# A minibinder against an MSMEG_0570 family protein

An exposed beta sheet poses a difficult chemical problem: it offers little depth for burying a side chain, and covering its hydrophobic patches means accommodating the polar groups beside them. Here, valines lay among glutamines and acidic residues. The target was an MSMEG_0570 family nitrogen starvation response protein from an unclassified Dyadobacter, possibly a single domain of it.

Target sequence: MPETYLKVQLPNDREEVIYSPSTIIKQYFEQASVMSLDDFQNNCSQALHHASNRVYERFGYECTSAMGELARVNGLVERIRKEAAEGARLEVVIVSMSE

Starting binder: SDFRELFEKLAEEFFKDQPIEPGTIREFLRYLQNHEEFKKLKESMDGDEKEEYEKFFISKFFN

Every structure and every change in binding described here was computed from predicted interfaces, and none was measured. Edits were made to the binder, and each design was built on and compared with the running best, initially the starting sequence.

## Helix 2 and the face of the sheet

The first design combined R26E, R30K and I58L. On helix 2, R26 had formed a salt bridge with the target's D13, hydrogen-bonded to its Q9 and lain against its P11, E91 and V93. R30 had paired with target E91, close to R89, while I58 on helix 4 only grazed target Q31, V95 and S96. Computed binding fell sharply. The binder adopted a different pose, with E26 and K30 making no lasting contact and L58 against target V55 and F59. Reversing a charge beside acidic residues may have disfavored the original placement.

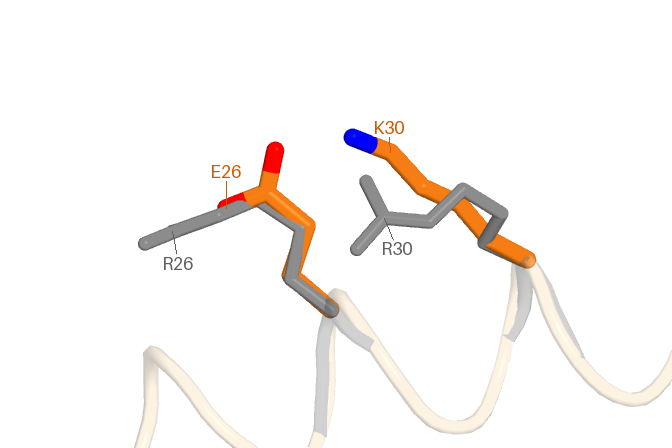
R26E and R30K, with the old binder overlaid on the new pose, old side chains gray and new ones orange; target residues, blue in close-ups, are too distant to be drawn. These views use one predicted model apiece and draw its polar contacts as dashes; the discussion ignores those that don't recur across predictions.

Next came R30Y, K50S and F57Y. R30 had bridged to target E91, K50 had brushed target E30, and F57 had rested on target A32. This design ranked far lower. No reliable pose emerged, so the cause was uncertain, though tyrosine could not have replaced arginine's charge.

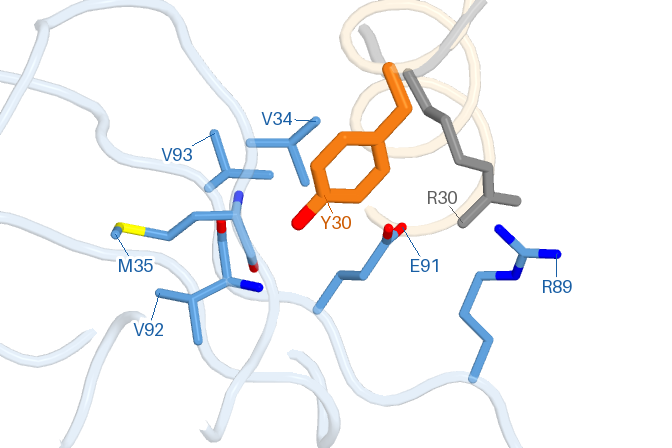
R30Y overlaid on the earlier pose, near target V34, R89 and E91.

L29Q and K42T changed a leucine nestled against the target's A32, S33, V34 and V93, and a helix 3 lysine paired with its E30. Computed binding dropped steeply. The model could not place the binder with confidence. A polar amide on a largely hydrophobic patch and a lost ion pair were both plausible costs.

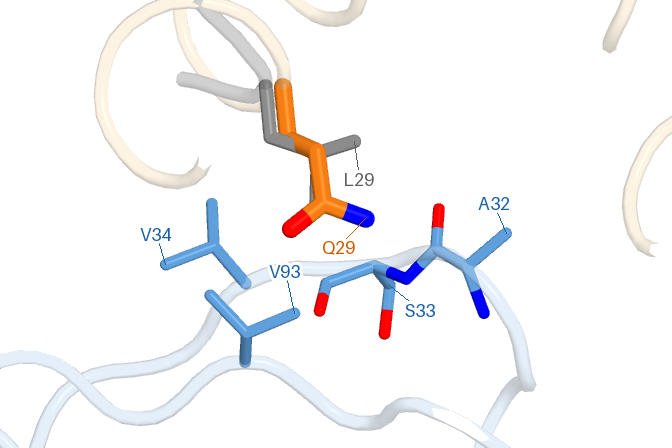
L29Q overlaid on the earlier pose, with target A32, S33, V34 and V93.

## The terminal loop and the rim of the site

D48E and F62Y were tried together. D48 had no persistent target contact, while F62, in the binder's terminal loop, lay across target Q9, V93 and V95. The design ranked higher and became the running best, carrying both edits forward. Y62 kept the ring's packing and added a hydrogen bond to Q9, which now bonded to the backbone of binder P22 and no longer to R26. E48 stayed clear of the target. Tyrosine probably suited this boundary between valines and an amide, although its effect was not isolated.

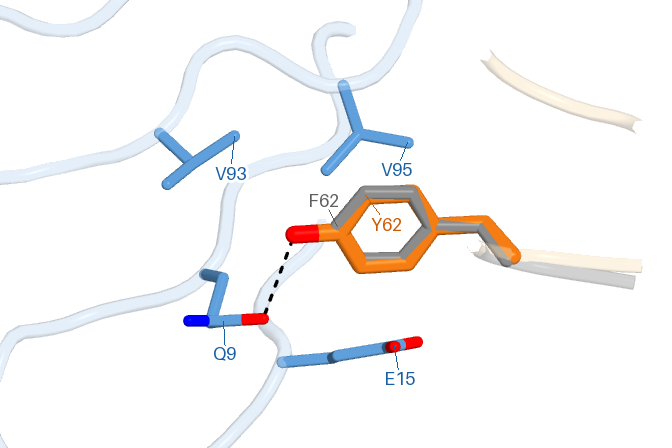
F62Y beside target Q9, E15, V93 and V95.

The following design carried Q33L, E54N and F57E. Q33 had hydrogen-bonded to the backbone of target V34, E54 had leaned on target Q31, and F57 had covered target A32. It ranked far below the running best, and its placement was uncertain. Leucine's side chain cannot hydrogen-bond, and glutamate would bring charge to a nonpolar contact, so either could have contributed.

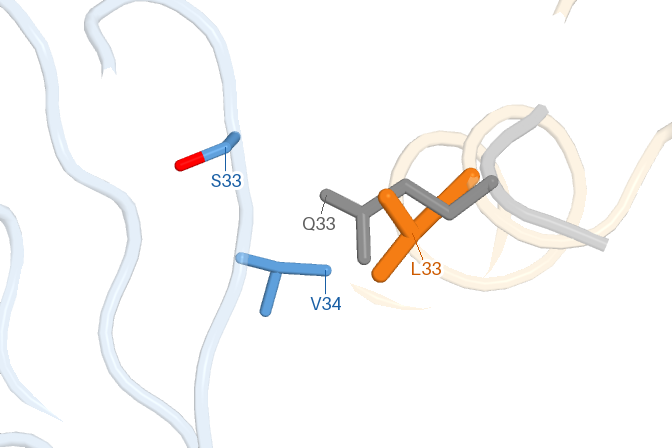
Q33L overlaid on the earlier pose, beside target S33 and V34.

R26M, K42N and E54Y replaced the binder's salt-bridge partners for target D13 and E30, along with its contact to target Q31. Computed binding went down. M26 still lay on target E91 and V93, and Y54 on Q31, but N42 scarcely reached E30. Both ion pairs were gone, and added packing from binder P22, F57 and I58 apparently did not compensate.

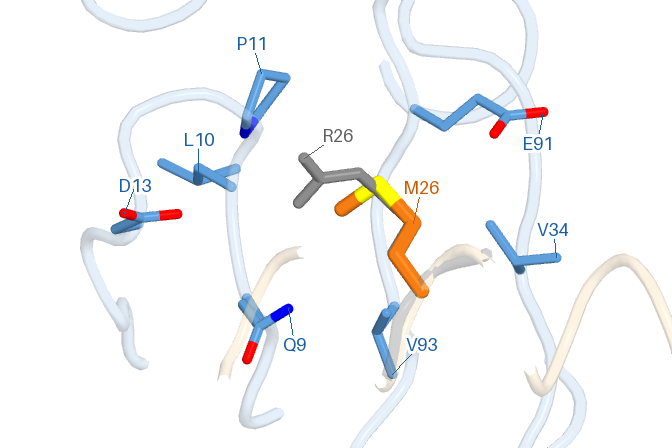
R26M among target Q9, D13, E91 and V93.

P22R was paired with E54L. P22 had touched target D13 and bonded through its backbone to target Q9, while E54 had rested against target Q31. The ranking was essentially unchanged, and neither edit was kept. R22 preserved the backbone bond and gained a salt bridge with target E15, while L54 maintained the Q31 contact. An exposed ion pair may earn little, because water already solvates both partners well.

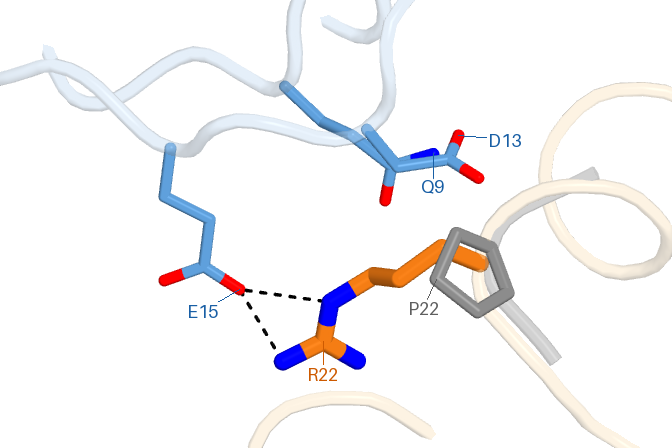
P22R with target Q9, D13 and E15.

## The valine patch and its charged neighbors

R26V and L29A shortened the arginine that spanned target D13, E91 and V93 and the leucine that covered target A32, S33, V34 and V93. The design ranked lower. V26 touched only V93, and A29 only V34. Both replacements were hydrophobic, but they probably lacked the reach to cover the patch, and valine offered D13 no charge.

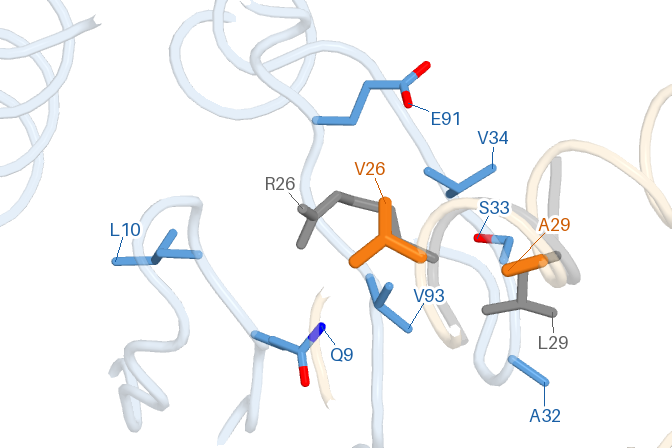
R26V and L29A over target A32, V34, E91 and V93.

A related design, R26S with L29A and E54L, altered those same contacts and the one with target Q31. Here computed binding went down a long way. S26 merely skimmed the sheet, A29 again reached only target V34, and L54 stayed on Q31. Giving up even valine's contact with target V93 may explain the larger loss, though position 54 also differed.

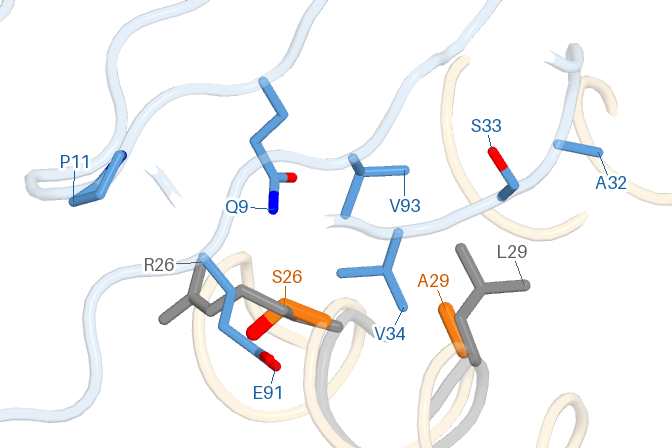
R26S and L29A facing target Q9, V34, E91 and V93.

R30N and Q33L replaced the arginine lying against target R89 and paired with E91, and the glutamine bonded to the target's V34 backbone. Computed binding declined. N30 made a neutral hydrogen bond to E91, L33 hardly met V34, and binder E27 now sat near the similarly charged E91. Removing the positive charge beside R89 apparently did not repay the lost salt bridge and backbone bond.

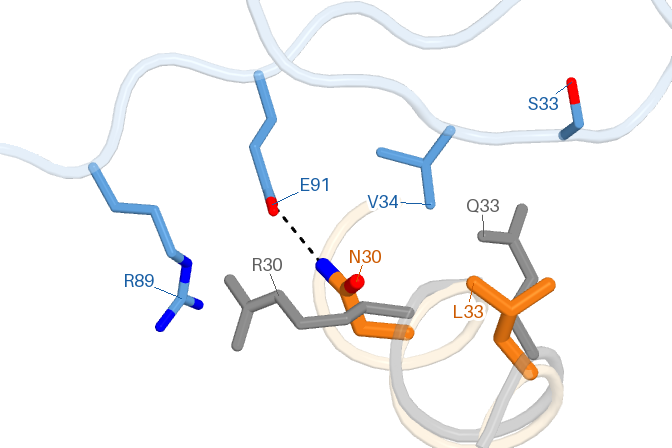
R30N and Q33L near target S33, V34, R89 and E91.

R26F, R30F and K42Y put aromatic rings in place of the residues paired with target D13, E91 and E30, respectively. The result ranked much lower. With no dependable pose, the new contacts were unknown, but rings were probably poor substitutes for flexible cations along this acidic border.

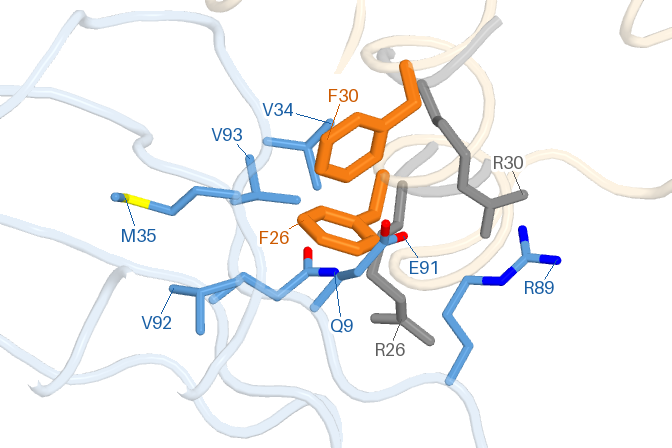
R26F and R30F overlaid on the earlier pose, with target Q9, V34, E91 and V93.

## Polar contacts along the strands

E54R was combined with the reversion Y62F. E54 had touched target Q31, and Y62 had bonded to target Q9 while covering V93 and V95. This design ranked lower. R54 and F62 retained the packing, but Q9 lost its bonds to residue 62 and the binder's P22 backbone, pairing with R26 again. That supported a role for the tyrosine hydroxyl, although E54R could have shared the cost.

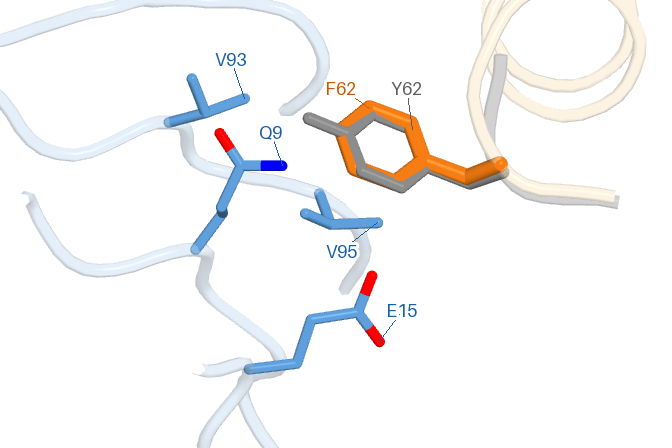
Y62F beside target Q9, E15, V93 and V95.

R26Y, Q33W and Y53V changed the partner of target D13, the side chain bonded to the target's V34 backbone, and a ring that had rested on target A32 in the starting complex. Computed binding fell heavily. The prediction gave no trustworthy arrangement, and lost polar pairing, crowding by the new rings and reduced cover of A32 all remained possible causes.

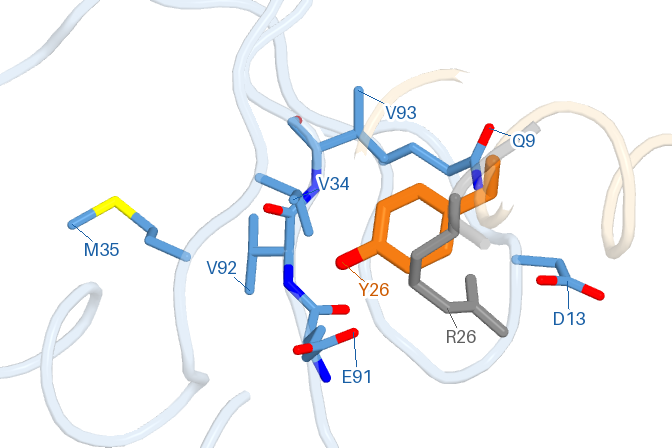
R26Y overlaid on the earlier pose, near target Q9, D13, E91 and V93.

P22A and R26E both altered residues touching target D13, the proline by packing and the arginine through charge. P22's backbone had also bonded to target Q9. The pair ranked far lower. A22 lay against Q9 and D13 without that bond, while E26 rested on target V93 and E91, bringing negative charges together. Repulsion in place of attraction was the likeliest explanation.

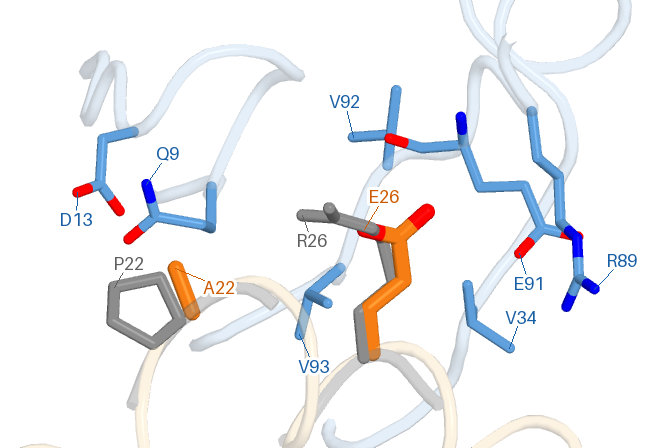
P22A and R26E with target Q9, D13, E91 and V93.

## Helix 4 and the strand edges

R30M, Q33D and Y62L replaced the side chains bonded to target E91, the V34 backbone and Q9, respectively. Computed binding went down greatly, and no convincing pose was found. Methionine and leucine lacked the original polar groups, and the shorter aspartate could not donate a hydrogen bond as glutamine can, so several losses may have accumulated.

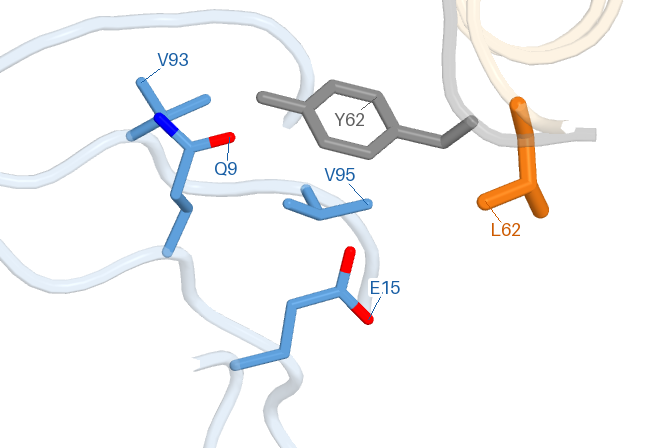
Y62L overlaid on the earlier pose, with target Q9, V93 and V95.

E12D, E54V and I58L came as a set. E12 on helix 1 had no regular target contact, E54 had lain on target Q31, and I58 had only skirted target Q31, V95 and S96. Computed binding went up, making this the running best. L58 settled against V95 and S96, V54 kept the Q31 contact, and D12 remained away from the target. Leucine branches farther from the backbone than isoleucine and may have fitted this edge better, but no design separated the edits.

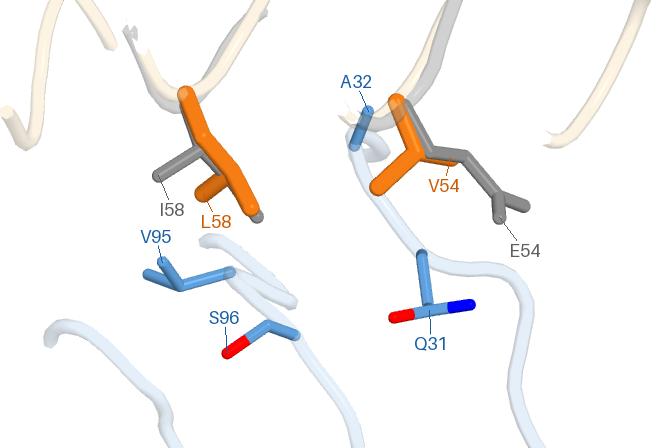
E54V and I58L beside target Q31, A32, V95 and S96.

## The assembled interface

That design was the best overall. It carried E12D, D48E, E54V, I58L and F62Y, ranked far higher than the start, and had a confidently predicted interface.

Final binder: SDFRELFEKLADEFFKDQPIEPGTIREFLRYLQNHEEFKKLKESMDGEEKEEYVKFFLSKFYN

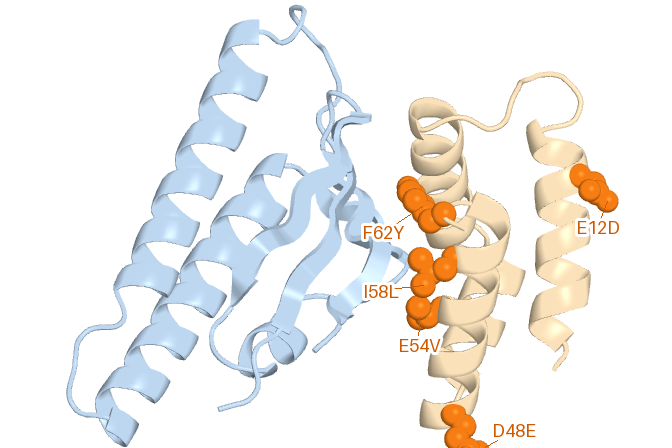
The final complex, with the target pale blue, the binder pale orange and side chains that differ from the start shown as orange spheres.

## What the target wants from a binder

The predictions favored a hydrophobic center bordered by matching charges and hydrogen bonds, though every design changed several residues, so individual preferences remain inferences. On the binder, L29 covered the target's V34 and V93 patch, and F57 covered its A32. Long, positive side chains at R26, R30 and K42 met target D13, E91 and E30, respectively. Q33 supplied an amide to the target's V34 backbone.

At the edges, the favored design placed a hydroxyl-bearing ring, Y62, against target Q9 and V95, with the binder's P22 backbone also bonding to Q9. L58 met target V95 and S96, and V54 met Q31, a contact that varied side chains could maintain.

The predictions argued against small or polar residues at binder position 29, against trading the positive side chains for neutral ones, and against giving up the hydrogen bonds at 33 and 62. Every design that replaced R26 ranked lower, and both that put an acid there ranked far lower.